Substitutions in a minibinder against phosphocarrier protein HPr

The starting design was a 74-residue minibinder with an N-terminal loop and two helices, modelled against a largely helical face of phosphocarrier protein HPr.

Target sequence: MKKFNYIIKDQIGIHARPASLLVKKAQKYESKVTIESKGESSDAKKLMAVLSMGIKCGDEVIITIEGNDENQVYTELPNFFSEHL

Starting design: NNEPSNTDSFTPAQMRRLERHYFRELRDDIQAEIRRVRAAGTPDARRQVRELRQEWRDFIRLFREGLEEFRARQ

Backbone model:
């Protein structure tokens, strides 16, 4: 199991476009990817679940990764957040 | 299914309203970006437009997946 956190910098938060890109990226991995913010957690491979969290600029998210390719996800997924969120 | 999720508590009408909202948001965003890319006239403009249109298609696929999961729980 791997885990990292990130503080959202996008002025609108995790809105439709970055959410769809995140979900598409997460779906390419075998590992389970969970996004948690403010005590609520969702499967990062499900677009409507991620969007319904209402994550805003300045919110902290915690990403939990568990699976056979978790080391690859842990290496690659933080770059997505820094580039898009 | 004992997972607490906002989408699990939505009515079909609320779900459709949320989908329509996000469809419009992303469509308008992508269309504005396509206009901006074309106006800039960079050598990569055609590639960038193709990638933006692919983003829209991927978004539609992800919405259909969510809709199918919602219907399966009804």
């Amino acid at each position: 199991m791997k885990k990292f956190n990130y503080i959202i910098k996008d002025q609108i938060g995790i809105h439709a476009r970055p959410a769809s890109l995140l979900v598409k990226k997460a779906q390419k991995y075998e590992s389970k990817v969970t996004i948690e913010s403010k005590g609520e957690s969702s499967d990062a491979k499900k677009l409507m679940a991620v969007l319904s969290m209402g994550i805003k600029c300045g919110d902290e998210v915690i990403i939990t990764i568990e699976g056979n390719d978790e080391n690859q996800v842990y290496t690659e997924l933080p770059n997505f957040f820094s580039e898009h969120l | 299914n004992n997972e607490p999720s906002n989408t699990d508590s939505f009515t079909p009408a609320q779900m459709r309203r949320l989908e329509r909202h996000y469809f419009r948001e992303l469509r308008d965003d992508i269309q504005a970006e396509i206009r901006r890319v074309r106006a800039a006239g960079t050598p990569d403009a055609r590639r960038q437009v193709r990638e933006l249109r692919q983003e829209w298609r991927d978004f539609i696929r992800l919405f259909r997946e969510g809709l199918e999961e919602f219907r399966a729980r009804q």

All structures and binding outcomes here were computational predictions, and none was measured.

The binder's second helix laid Phe59, Leu62 and Phe63 across target Ser20, Val23, Leu47 and Met48. Around this mostly nonpolar patch, binder Glu55, Asp58 and Glu69 formed salt bridges with target Arg17, Lys24 and Lys46, respectively. On the first helix, Tyr22 rested on target Leu51, while Glu25 and Leu26 met the target's stretch from His15 to Arg17.

1. Changing leucine 62 to tyrosine, glutamate 65 to serine and arginine 73 to tryptophan was computed to be unfavorable. Tyr62 traded target Ser20 and Val23 for Lys24 and Gln27, the shorter Ser65 lost a hydrogen bond to target Gln27, and Trp73 made no lasting contact. Binder Phe59 also left target Leu47. Disturbed central packing may have been the cost, but no single substitution could be blamed. The starting design was retained.

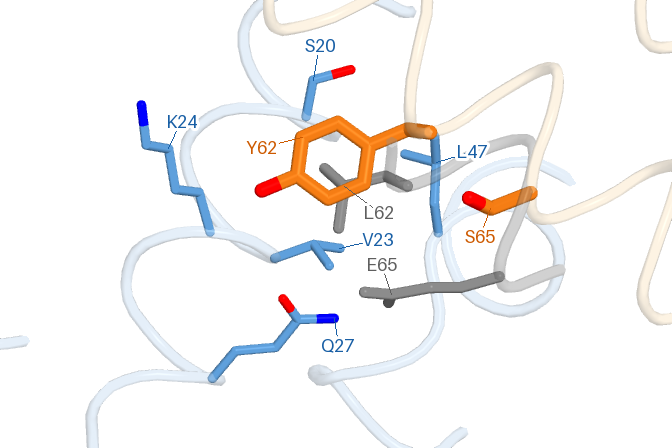
Leucine 62 to tyrosine and glutamate 65 to serine near target Val23, Lys24 and Gln27, with old side chains gray, new ones orange and target residues blue. Here and below, any dashes link polar atoms that lie close in one sampled model; the discussion ignores those that don't recur across predictions.

2. Together, asparagine 6 to arginine, glutamate 25 to glutamine and leucine 26 to histidine were predicted to be neutral. Arg6 only grazed target Glu40 and Ser52. Gln25 gave up the hydrogen bond to target His15, while His26 added one to the backbone of target Arg17. Small gains and losses may have cancelled, and the variant was set aside.

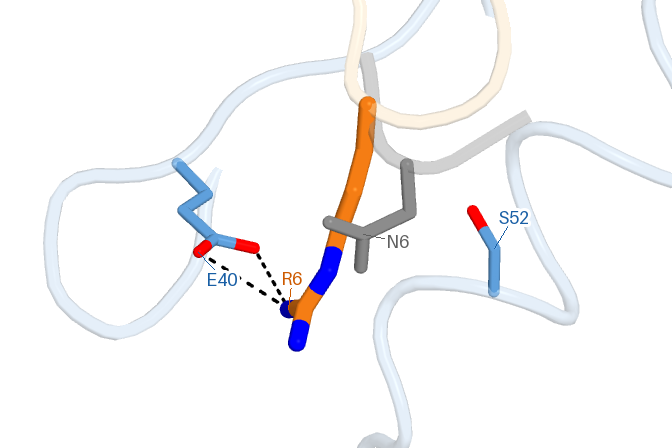
Asparagine 6 to arginine, beside target Glu40 and Ser52.

3. With leucine 18 to phenylalanine, predicted affinity rose sharply. Leucine had merely brushed target Met48, whereas the ring lay against target Leu51 and Ser52. Binder Tyr22, Phe63 and Leu67 also gained contacts with target Ala16, Leu51 and Met48, respectively. The larger side chain probably filled a gap beside the hydrophobic patch and helped seat both helices. This became the best design so far.

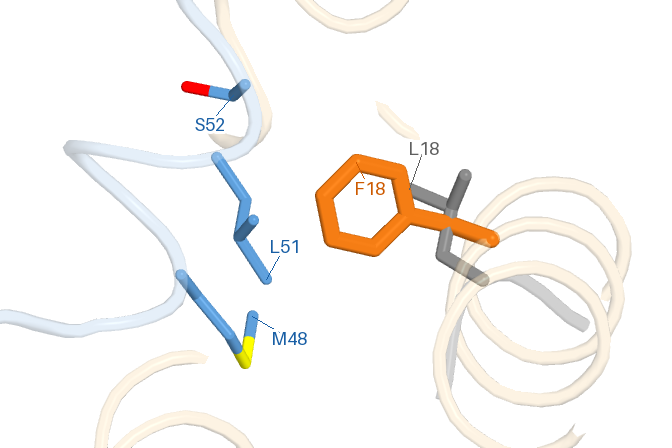
Leucine 18 to phenylalanine, with target Met48, Leu51 and Ser52.

4. On its own, glutamate 25 to glutamine left predicted affinity about level with that of the Phe18 design. The amide lost the hydrogen bond and packing with target His15 but still lay against target Ala16 and bonded to its backbone. Neither the negative charge nor the bond to the histidine therefore seemed essential. The variant was not adopted.

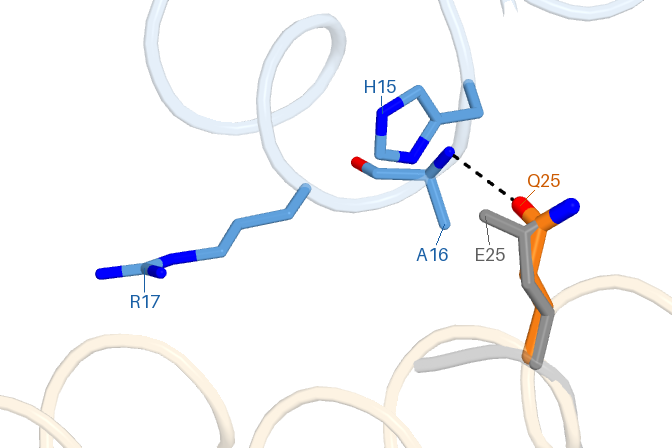
Glutamate 25 to glutamine, near target His15, Ala16 and Arg17.

5. Pairing tyrosine 22 to histidine with leucine 62 to tyrosine was computed to be neutral, and neither was kept. His22 held target Leu51 but released Ala16. Tyr62 retained target Val23 and Leu47 and reached Lys24 and Gln27 as well. Either both rings were tolerated or their effects offset each other, so the first variant could not be read as a general ban on tyrosine at position 62.

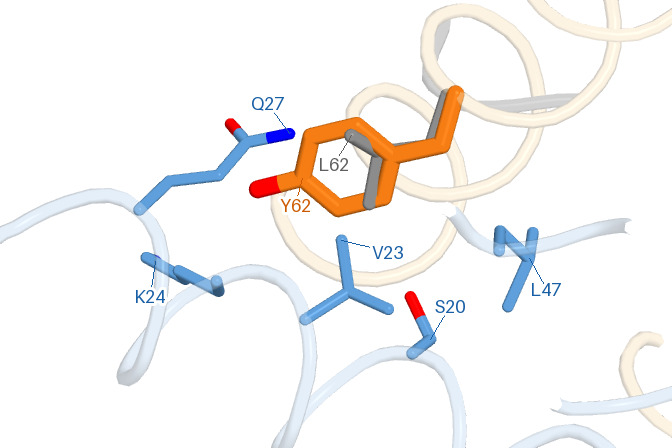
Leucine 62 to tyrosine, among target Val23, Lys24, Gln27 and Leu47.

6. The substitution of tyrosine 22 to phenylalanine was predicted to be deleterious. The ring kept target Ala16 and Leu51 and added Leu47, so its own contacts did not explain the result. Elsewhere, binder Met15 and Phe18 came away from target Met48 and Ser52, and binder Glu25 lost its bond to target His15. A polar group on the ring, which histidine also offered, may have helped position the first helix.

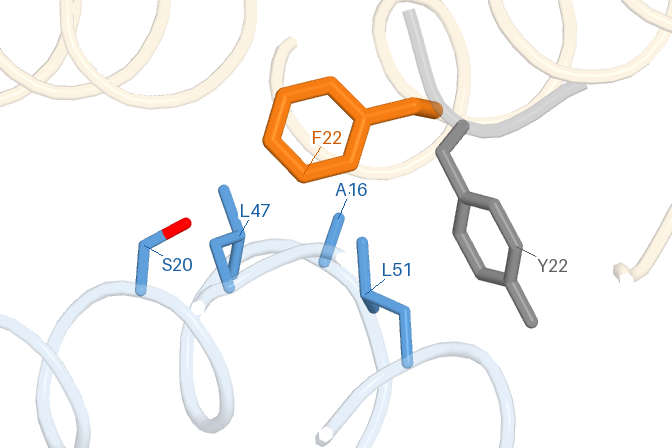
Tyrosine 22 to phenylalanine, with target Ala16, Leu47 and Leu51.

7. When asparagine 1 to serine, aspartate 29 to glutamine and phenylalanine 63 to valine were combined, predicted affinity fell. Positions 1 and 29 had little or no target contact before or after. Phe63, however, had spanned target Leu47, Met48 and Leu51, and the small valine scarcely reached the first of these. Lost hydrophobic coverage was the likeliest cause, although this variant did not isolate it.

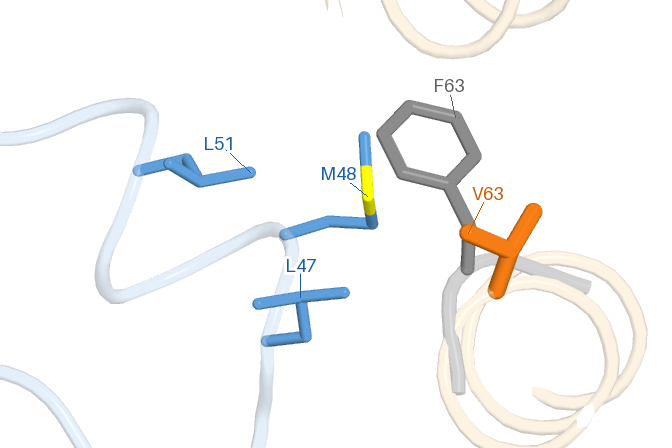
Phenylalanine 63 to valine, opposite target Leu47, Met48 and Leu51.

8. A variant carrying serine 5 to leucine, tyrosine 22 to glycine and aspartate 58 to leucine was computed to be strongly unfavorable. Gly22 had no side chain to cover target Ala16 and Leu51, and Leu58 touched target Lys24 without the former salt bridge. Leu5 stayed peripheral. Binder Glu25 also lost its hydrogen bonds to the target. Missing packing, a broken charge pair and glycine's tendency to loosen helices could all have contributed.

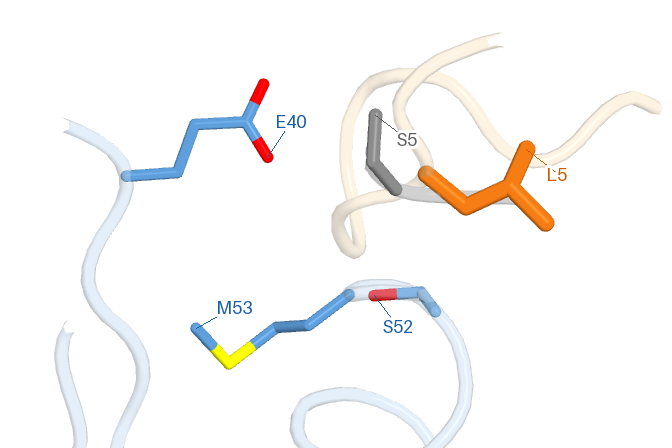
Serine 5 to leucine, near target Glu40, Ser52 and Met53.

9. After the change of leucine 26 to lysine, predicted affinity fell. Leucine had rested against target Ala16 and Arg17. Lysine kept the alanine contact and formed a hydrogen bond to target Ser20, but it brought a positive charge close to that of the arginine. Repulsion plausibly outweighed the new bond.

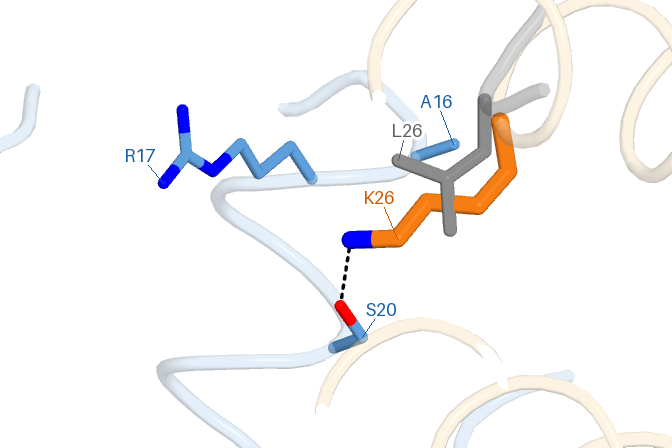
Leucine 26 to lysine, beside target Ala16, Arg17 and Ser20.

10. Changing phenylalanine 63 to tyrosine was predicted to be highly deleterious. Of target Leu47, Met48 and Leu51, the ring retained only Met48, and new hydrogen bonds from binder Arg61 and Glu65 to target Gln27 did not compensate. A hydroxyl is costly to bury without a partner, and it probably displaced the ring from this nonpolar surface.

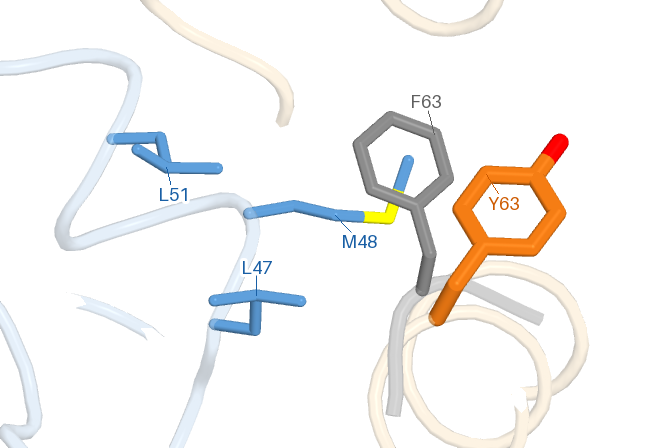
Phenylalanine 63 to tyrosine, with target Leu47, Met48 and Leu51.

11. The single substitution of phenylalanine 59 to isoleucine was computed to be unfavorable. The ring had bridged target Ala16, Ser20 and Leu47, whereas isoleucine reached only Ser20. Binder Tyr22 also left target Ala16, and binder Glu25 lost its hydrogen bonds to the target. The shorter, branched side chain apparently could not fill the same space. The Phe18 design remained the best so far.

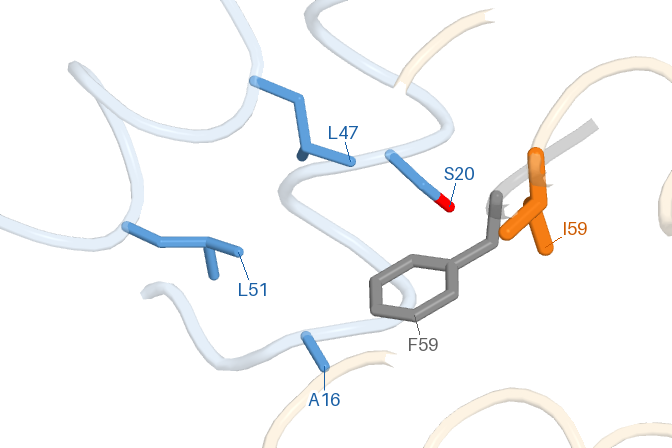
Phenylalanine 59 to isoleucine, near target Ala16, Ser20 and Leu47.

12. Asparagine 6 to arginine, glutamate 25 to glutamine and leucine 26 to histidine, now made alongside Phe18, were predicted to be beneficial. Arg6 formed a salt bridge with target Glu40 and a hydrogen bond to the backbone of target Ser52, while binder Asn1 and Glu3 settled against the target's strand around Asp43. Gln25 and His26 largely preserved the earlier packing. The same set had been neutral in variant 2, suggesting that Phe18 helped place the loop where it could engage. All three were carried forward, with their individual shares unresolved.

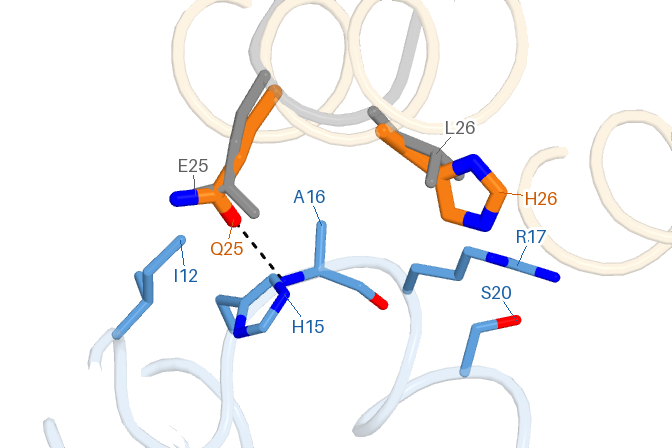
Glutamate 25 to glutamine and leucine 26 to histidine, with target His15, Ala16 and Arg17.

13. With phenylalanine 59 to isoleucine and phenylalanine 63 to methionine, predicted affinity fell steeply from that of the new best design. Ile59 kept target Ser20 but lost Leu47. Met63 only skimmed target Leu47 and no longer covered Met48 or Leu51. Both replacements were hydrophobic, which suggested that the patch needed the size and shape of the rings as well as their nonpolar character.

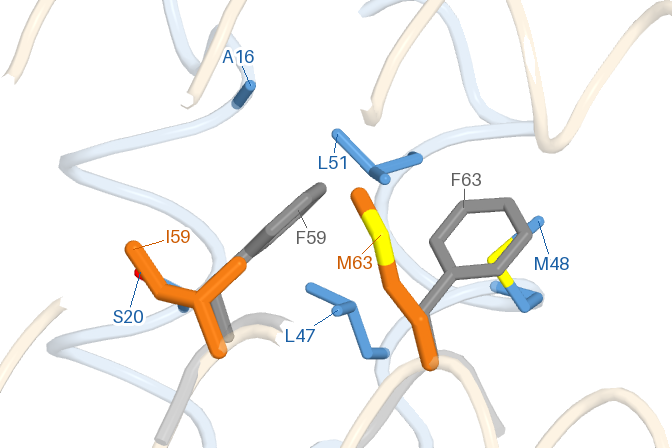
Phenylalanine 59 to isoleucine and phenylalanine 63 to methionine, facing target Ser20, Leu47, Met48 and Leu51.

14. The combination of glutamate 3 to leucine and glutamate 68 to arginine was computed to be favorable. Position 3 gave up a salt bridge to target Lys32 and a hydrogen bond to target Ser41, and instead nestled against target Thr34, Ser41 and Ser42. Covering these small strand residues may have been worth more than polar bonds that compete with water. Position 68 had no stable target contact in either form, though an effect on charge or helix stability remained possible. Both substitutions entered the best design so far.

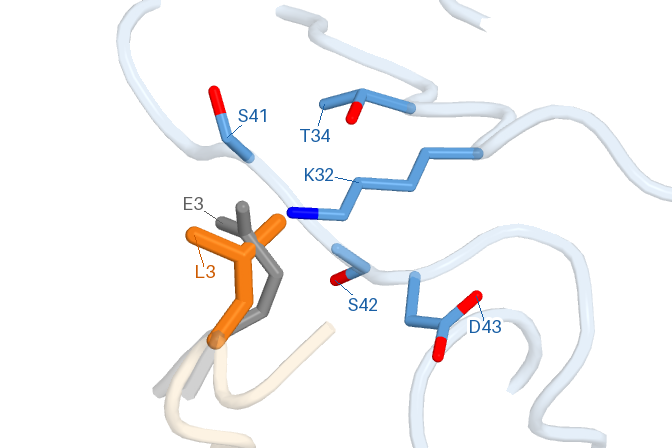
Glutamate 3 to leucine, beside target Lys32, Thr34, Ser41 and Ser42.

15. Introducing glutamate 55 to leucine, phenylalanine 59 to arginine and leucine 67 to tyrosine was predicted to be severely deleterious. The binder could not be placed reliably on the target, so the new contacts were unknown. The substitutions removed the acidic partner of target Arg17 and put a charge where a ring had covered target Ser20 and Leu47. Either might have disrupted the interface, and a role for binder Tyr67 could not be excluded.

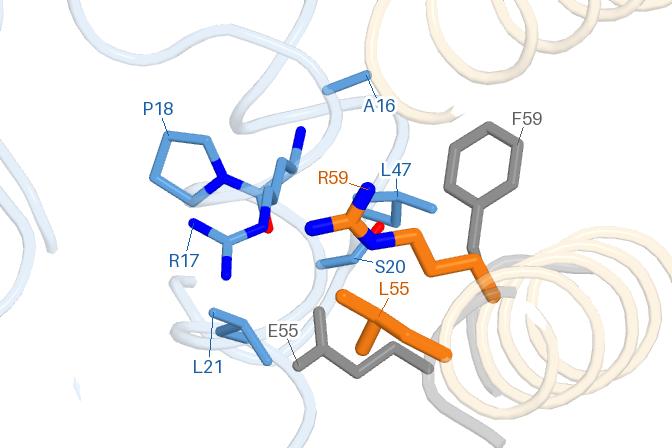
Phenylalanine 59 to arginine and glutamate 55 to leucine, with target Arg17, Ser20, Leu21 and Leu47.

16. For phenylalanine 59 to leucine, predicted affinity fell markedly. Leucine made only glancing contact with target Ser20 and Leu47, where the ring had been seated, and binder Leu62 slipped off target Lys24. A new hydrogen bond from binder Arg61 to target Gln27 did not make up the loss. As with isoleucine, a smaller aliphatic side chain seemed unable to span the site, and Phe59 was retained.

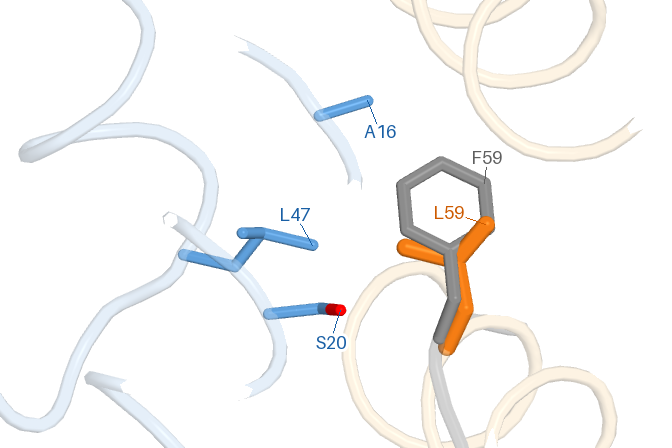
Phenylalanine 59 to leucine, near target Ala16, Ser20 and Leu47.

The best design overall was variant 14, which differed from the start by Leu3, Arg6, Phe18, Gln25, His26 and Arg68. Its predicted affinity was far higher than the starting design's, and its interface was modelled with confidence.

Final design: NNLPSRTDSFTPAQMRRFERHYFRQHRDDIQAEIRRVRAAGTPDARRQVRELRQEWRDFIRLFREGLREFRARQ

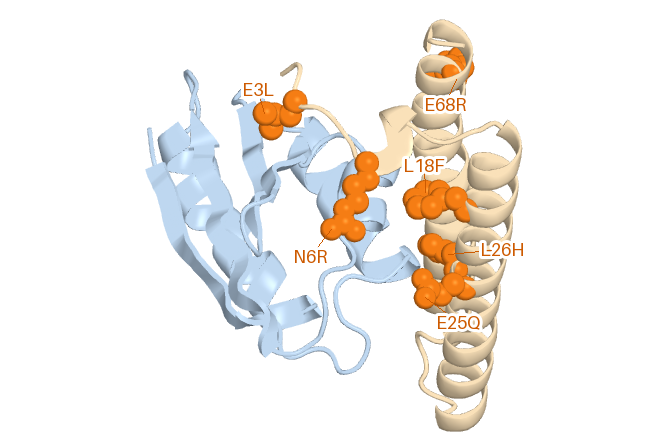
The whole final complex, with the target pale blue, the binder pale orange and side chains that differ from the start as orange spheres.

The predictions favored a binder that covered target Leu47, Met48 and Leu51 with aromatic rings. Phenylalanine at binder position 18 gave the only gain traced to a single substitution, and every variant that replaced Phe59 or Phe63 did worse. Binder position 22 preferred tyrosine to phenylalanine, while position 63 strongly preferred the reverse, so the value of a hydroxyl depended on where the ring sat. Position 62 appeared more forgiving.

Around that core, the favored design matched the target's charges, with binder Glu55, Asp58 and Glu69 facing target Arg17, Lys24 and Lys46, and binder Arg6 facing target Glu40. These pairings, like the packing of binder Leu3 on the target's strands, were never tested singly. Binder position 25 accepted glutamate or glutamine, both of which bonded to the backbone of target Ala16, and position 26 accommodated leucine or histidine. The predictions argued against a positive charge beside target Arg17, a hydroxyl on the ring at position 63, and smaller side chains in place of the central aromatic residues.